Engineer: The target is a DUF296 domain-containing protein from an Acidobacteriota bacterium, possibly just one domain of it. The site spans a helix and nearby strands and loops, and the binder is a nanobody.

Target sequence: MKSQTFPQHRDHLLVLNPNDEFFACLTEFAKKTGIEGARFAAIGAFESSTVAYWNRETRQYENMEVSEQVEVASLSGSIGRSGDDVKIHAHAVLDRRYGSAIGGHLVRGVVYPTLEIFVVDYGTRLTRRMDDKTGLWLLDL

Starting nanobody: EVQLVESGGGLVQAGGSLRLSCVASGITISSNYIAWYRQPPGNERDWVATIILKYIFYADSVKGRFTVSRDNAKNTLYLQMNSLEPEDTATYYCWDKMNSIWGQGTLVTVSS

How does the nanobody sit?

Analyst: All structures and binding effects here are computed, not measured. Numbering is sequential along each chain, not by an antibody scheme. The nanobody's CDR2 loop lies against the target's helix, around Ala24, Thr27 and Glu28. CDR3 reaches the target's Phe23, Tyr61 and Val107, while the framework meets its Asp85, Arg129 and Trp137.

Engineer: Each trial alters the incumbent, the best nanobody so far. What would you expect Asn32 to Tyr and Met98 to Gln to do to binding?

Analyst: Probably nothing. In CDR1, Asn32 has no steady contact, whereas tyrosine rests against the target's Arg108. In CDR3, glutamine keeps methionine's contact with the target's Val107, touches Asn63 and hydrogen-bonds to Glu65. The added contacts bring no predicted gain, so the starting design stays.

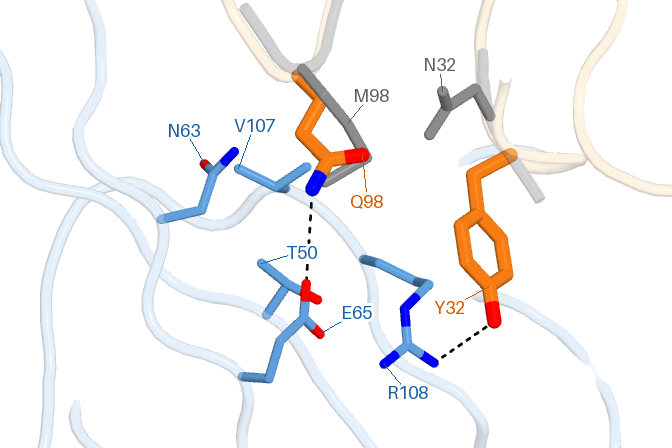
Met98 to Gln and Asn32 to Tyr, with old side chains gray, new ones orange, and target residues including Glu65, Val107 and Arg108 blue. These views use one predicted model apiece and draw its polar contacts as dashes; only those that persist from model to model count as bonds in the text.

Engineer: Does a variant with Phe57 to Leu, Tyr58 to His and Ser100 to Asp retain less affinity?

Analyst: Yes, far less is predicted, and it cannot be placed reliably. In the incumbent, Phe57 lies on the target's Thr27 and Glu28, Tyr58 grazes Lys31, and Ser100 contacts Tyr61 and hydrogen-bonds to the Gly135 backbone. Losing a ring or putting a charge beside a backbone carbonyl could hurt, but the effects cannot be separated.

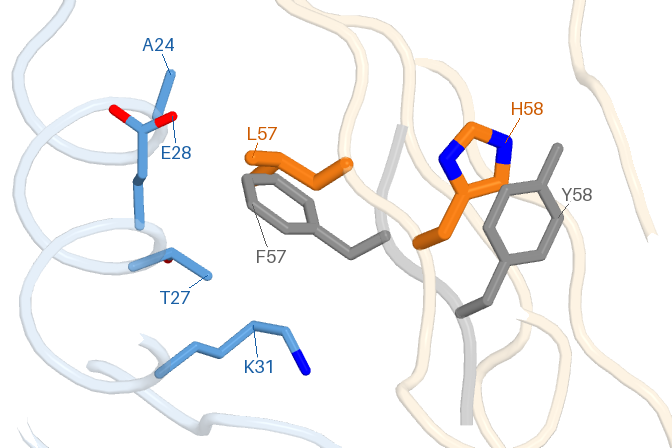
Phe57 to Leu and Tyr58 to His near the target's Thr27, Glu28 and Lys31.

Engineer: Any binding benefit from Thr50 to Asn?

Analyst: None, it is a predicted liability, with an uncertain pose. Thr50, in CDR2, only brushes the target's Asp85, so contacts explain little. Perhaps its branched side chain supports the nanobody's own structure.

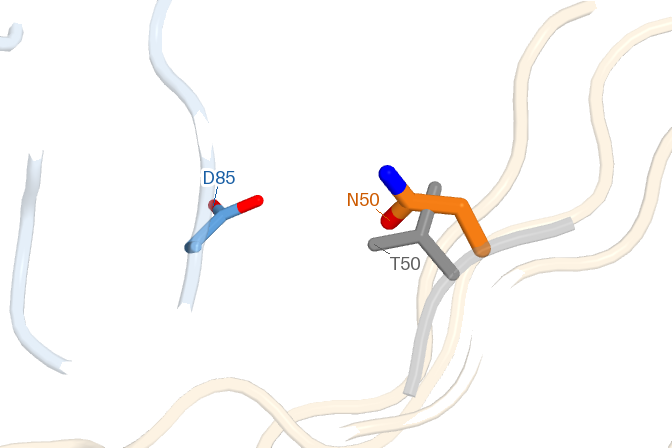
Thr50 to Asn beside the target's Asp85.

Engineer: Is the Ile52 to Glu variant predicted to bind more strongly?

Analyst: No, far more weakly, and no dependable pose emerges. Ile52, in CDR2, sits against the target's Ala24. A carboxylate probably suits that nonpolar spot poorly, especially with the target's Glu21 nearby.

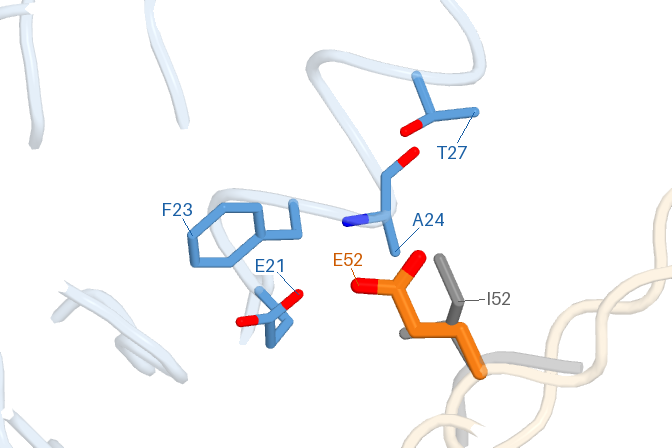
Ile52 to Glu, laid onto the incumbent's pose, near the target's Glu21, Phe23 and Ala24.

Engineer: What does Lys97 to Gln do to affinity?

Analyst: It lowers predicted affinity sharply and leaves the pose unresolved. Lys97, in CDR3, leans on the target's Phe23. Glutamine is shorter and uncharged, so either reach or charge may matter.

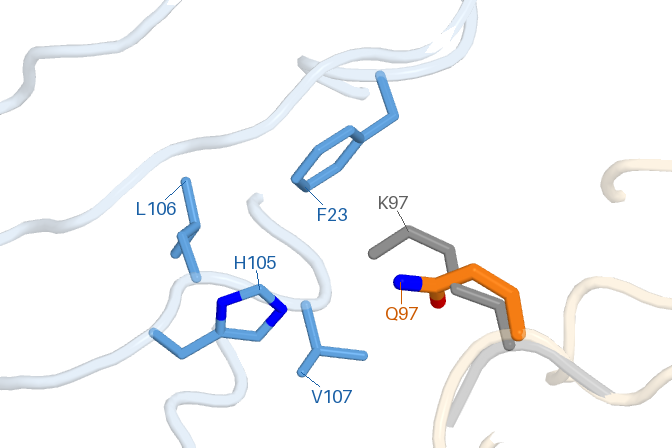
Lys97 to Gln, overlaid on the incumbent's pose, near the target's Phe23 and Val107.

Engineer: Does Met98 to Glu improve recognition of the target?

Analyst: No, predicted recognition worsens greatly, with no convincing placement. Methionine offers a nonpolar surface to the target's Val107. Glutamate would bring a negative charge there, close to the target's Glu65, and may be repelled.

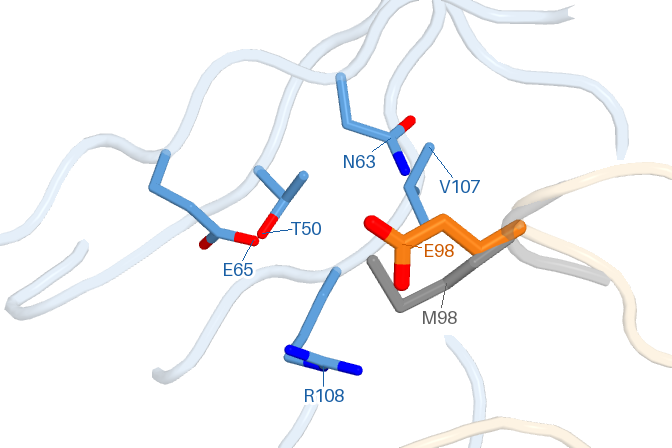
Met98 to Glu, laid onto the incumbent's pose, near the target's Glu65, Val107 and Arg108.

Engineer: What would you expect from Met98 to Gln alone?

Analyst: Probably no change in binding, so methionine stays. Glutamine still rests on the target's Val107, this time without the hydrogen bond to Glu65. Since it has nearly glutamate's shape, the previous loss likely reflects charge more than polarity.

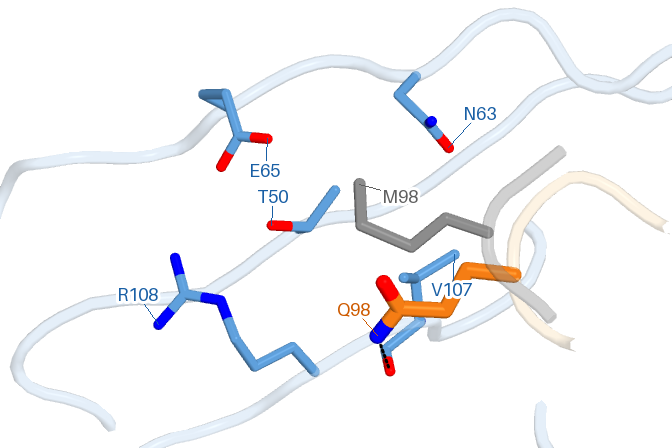
Met98 to Gln near the target's Asn63, Glu65 and Val107.

Engineer: With Tyr33 to His, Leu53 to Gln and Asn99 to Thr, does the nanobody retain less affinity?

Analyst: No, it is predicted to hold more, and becomes the incumbent. In CDR1, Tyr33 hardly reaches the target's Val86, whereas histidine nestles against Phe23 and Arg108 and hydrogen-bonds to the Val107 backbone. Gln53 keeps leucine's contact with the target's Glu21. Asn99 only skims the target's Asn63, while Thr99 forms a backbone-to-backbone hydrogen bond with Tyr61. Meanwhile, the nanobody's Lys97 loses its Phe23 contact. The new hydrogen bonds plausibly help, though no substitution can be credited alone.

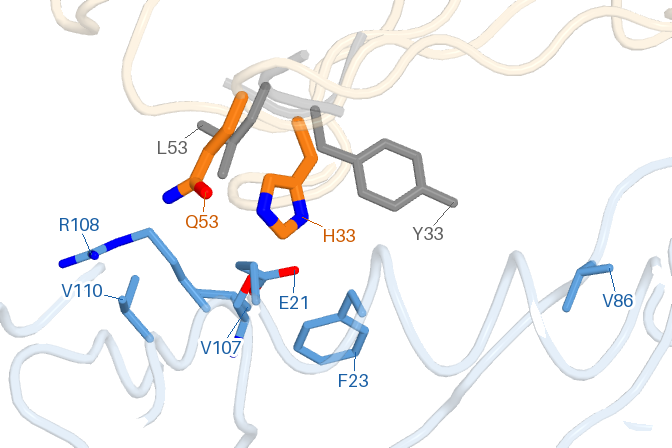
Tyr33 to His and Leu53 to Gln near the target's Glu21, Phe23, Val107 and Arg108.

Engineer: Any benefit from Ser100 to Asn?

Analyst: Yes, a predicted benefit, and it is carried forward. Both residues lie against the target's Tyr61 and hydrogen-bond to the Gly135 backbone, so the contacts do not explain the gain. The longer amide may simply fit better.

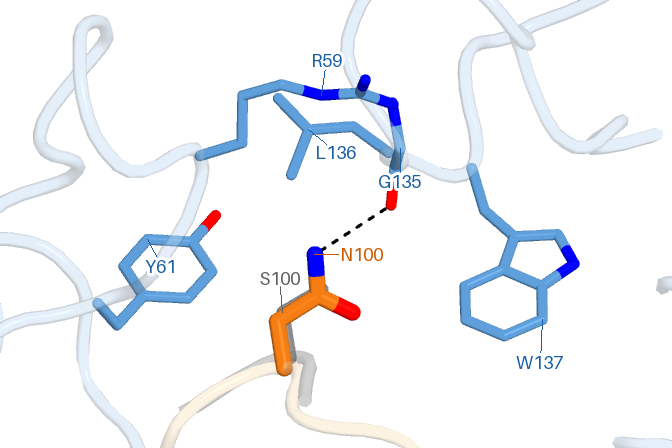
Ser100 to Asn near the target's Tyr61 and Gly135.

Engineer: Is a variant with Ile52 to Leu, Phe57 to Tyr and Ile101 to Gly predicted to bind more strongly?

Analyst: No, much more weakly. Ile52 now touches the target's Phe23 and Ala24, but leucine shifts to Ala24 and Thr27. Tyr57 keeps phenylalanine's contact with the target's Thr27, meets Lys31 and hydrogen-bonds to Glu28. Glycine gives up Ile101's contact with the target's Gln60 and may loosen CDR3. The nanobody's Asp60 also loses a backbone hydrogen bond to the target's Asp84. Together, the losses seem to outweigh the new bond.

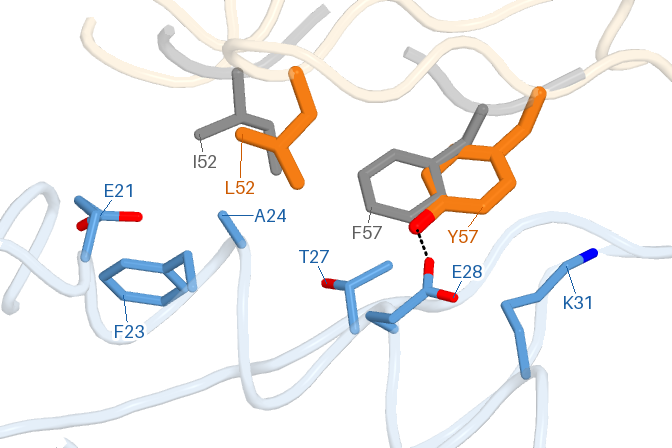
Phe57 to Tyr and Ile52 to Leu near the target's Phe23, Ala24, Thr27 and Glu28.

Engineer: What do Ile52 to Thr and Tyr55 to Leu do to affinity?

Analyst: They lower it steeply in the prediction, leaving no trustworthy pose. Both original residues touch the target's Ala24, and Ile52 also meets Phe23. Smaller, more polar threonine may cover that patch poorly, though leucine could share the blame.

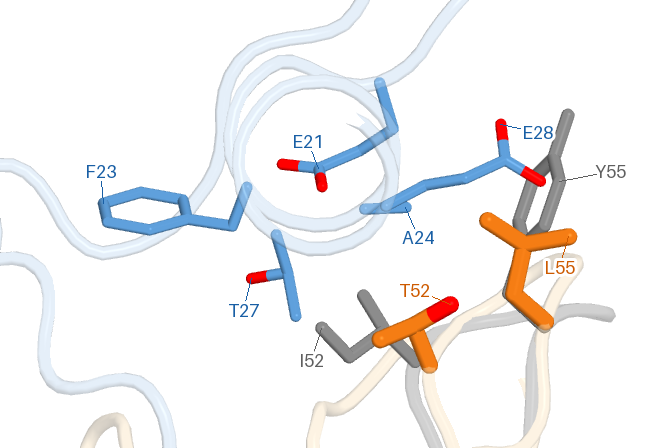
Ile52 to Thr and Tyr55 to Leu, overlaid on the incumbent's pose, near the target's Phe23 and Ala24.

Engineer: Do Asn32 to His and Tyr55 to Asn improve recognition?

Analyst: Yes, predicted recognition improves, and both enter the incumbent. His32 brushes the target's Asn63, where asparagine has no steady partner. Asn55 keeps tyrosine's contact with the target's Ala24, so a ring seems unnecessary there. These small differences do not reveal which substitution helps, or why.

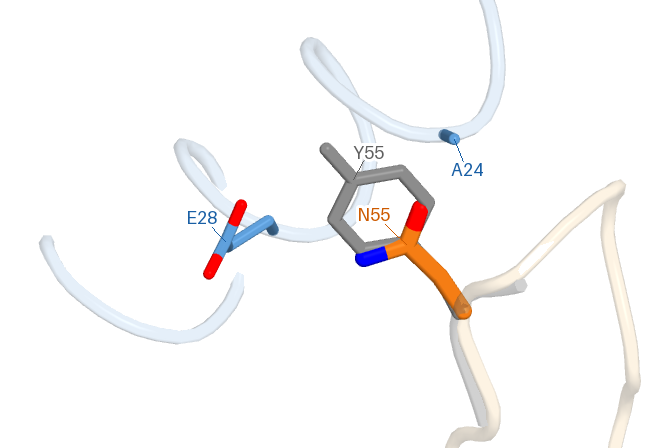
Tyr55 to Asn near the target's Ala24 and Glu28.

Engineer: What would you expect Ile52 to Phe and Asn100 to Asp to do?

Analyst: Probably weaken binding greatly, and the placement becomes unreliable. Phenylalanine may crowd the space isoleucine fills by the target's Phe23 and Ala24. Aspartate lacks asparagine's side-chain hydrogen-bond donor, which could matter beside the target's Gly135 backbone. Either might be responsible.

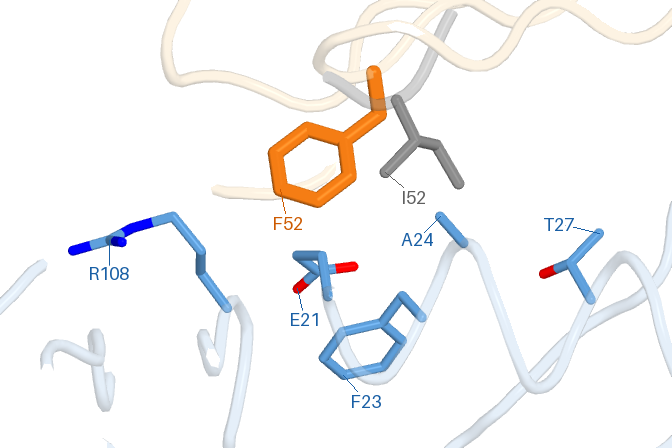
Ile52 to Phe, laid onto the incumbent's pose, near the target's Phe23, Ala24 and Thr27.

Engineer: Does the Tyr58 to Phe variant retain less affinity?

Analyst: No, about the same is predicted, and tyrosine stays. Either ring only grazes the target's Lys31, so the hydroxyl seems to contribute little.

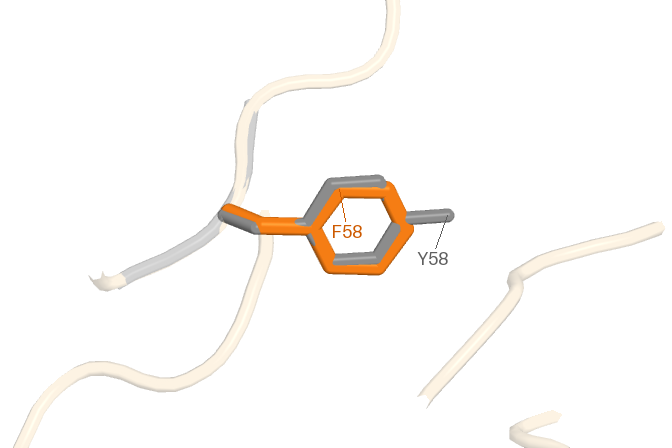
Tyr58 to Phe, with no target residue close enough to be drawn.

Engineer: Any benefit from His33 to Val with Met98 to Leu?

Analyst: None, the pair is a large predicted liability with no settled pose. His33 engages the target's Phe23, Arg108 and Val107 backbone, while Met98 now spans Thr50, Val107 and Arg108. Valine has no side-chain hydrogen-bonding group, and branched leucine may fit less readily than methionine. Their shares of the loss are unclear.

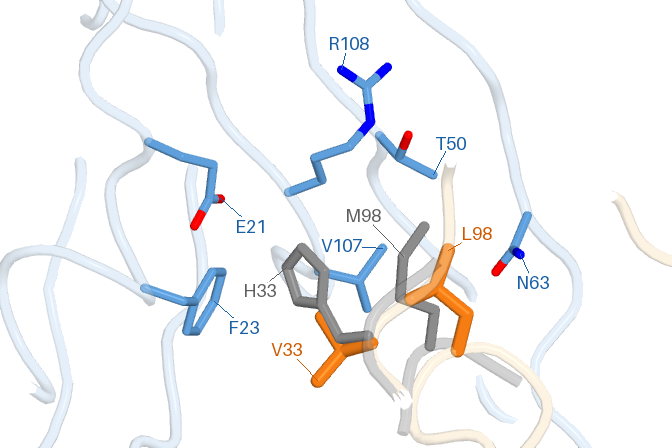
Met98 to Leu and His33 to Val near the target's Phe23, Thr50, Val107 and Arg108.

Engineer: Is a variant with Phe57 to Pro and Asn100 to Ile predicted to bind more strongly?

Analyst: No, far more weakly. Phe57 covers the target's Ala24, Thr27, Glu28 and Lys31, whereas proline only skims Lys31. Ile100 touches the target's Gln60 and Tyr61 but lacks asparagine's hydrogen bond to Gly135. The nanobody's Met98 gains a backbone hydrogen bond to the target's Asn63, while its Trp102 leaves the target's Trp137. Both substitutions plausibly contribute.

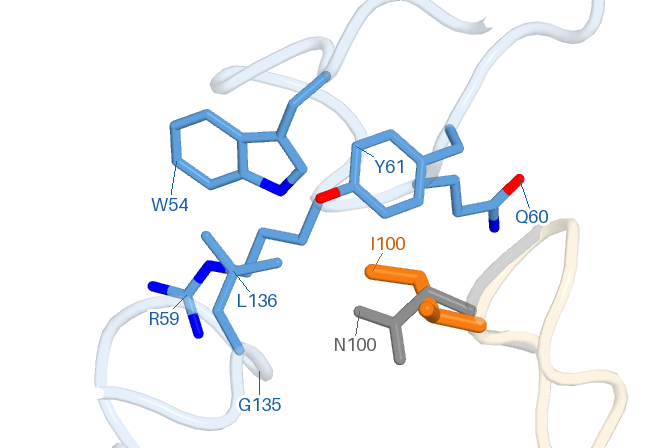
Asn100 to Ile near the target's Gln60, Tyr61 and Gly135.

Engineer: Which design is best overall?

Analyst: The one carrying Asn32 to His, Tyr33 to His, Leu53 to Gln, Tyr55 to Asn, Asn99 to Thr and Ser100 to Asn. It is predicted to bind far better than the start, with a confidently modelled interface.

Final nanobody: EVQLVESGGGLVQAGGSLRLSCVASGITISSHHIAWYRQPPGNERDWVATIIQKNIFYADSVKGRFTVSRDNAKNTLYLQMNSLEPEDTATYYCWDKMTNIWGQGTLVTVSS

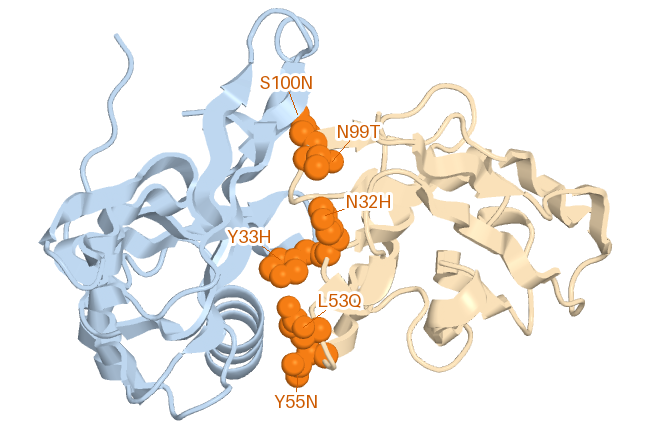
The final complex, with the target pale blue, the nanobody pale orange and side chains that differ from the start as orange spheres.

Engineer: What does this target want from a binder?

Analyst: The predictions favor nonpolar cover for the target's helix, from the nanobody's Ile52 and Phe57, with polar residues accepted at 53 and 55. They also favor hydrogen bonds to the target's backbone: His33 to Val107, Thr99 to Tyr61 and Asn100 to Gly135. Of these, only Asn100's benefit is isolated. Position 98 suits a flexible, uncharged side chain against the target's Val107.

The nanobody's framework supplies contacts that no substitution tests directly. Tyr37 hydrogen-bonds to the target's Asp85 and Lys87, Glu44 forms a salt bridge with Arg129, and Trp95 and Trp102 rest on Trp137.

The predictions argue against glutamate at the nanobody's 52 or 98, glutamine at 97 and asparagine at 50. Aspartate at 100 and other replacements for Ile52 or Phe57 also look risky, though they appear only in combined substitutions.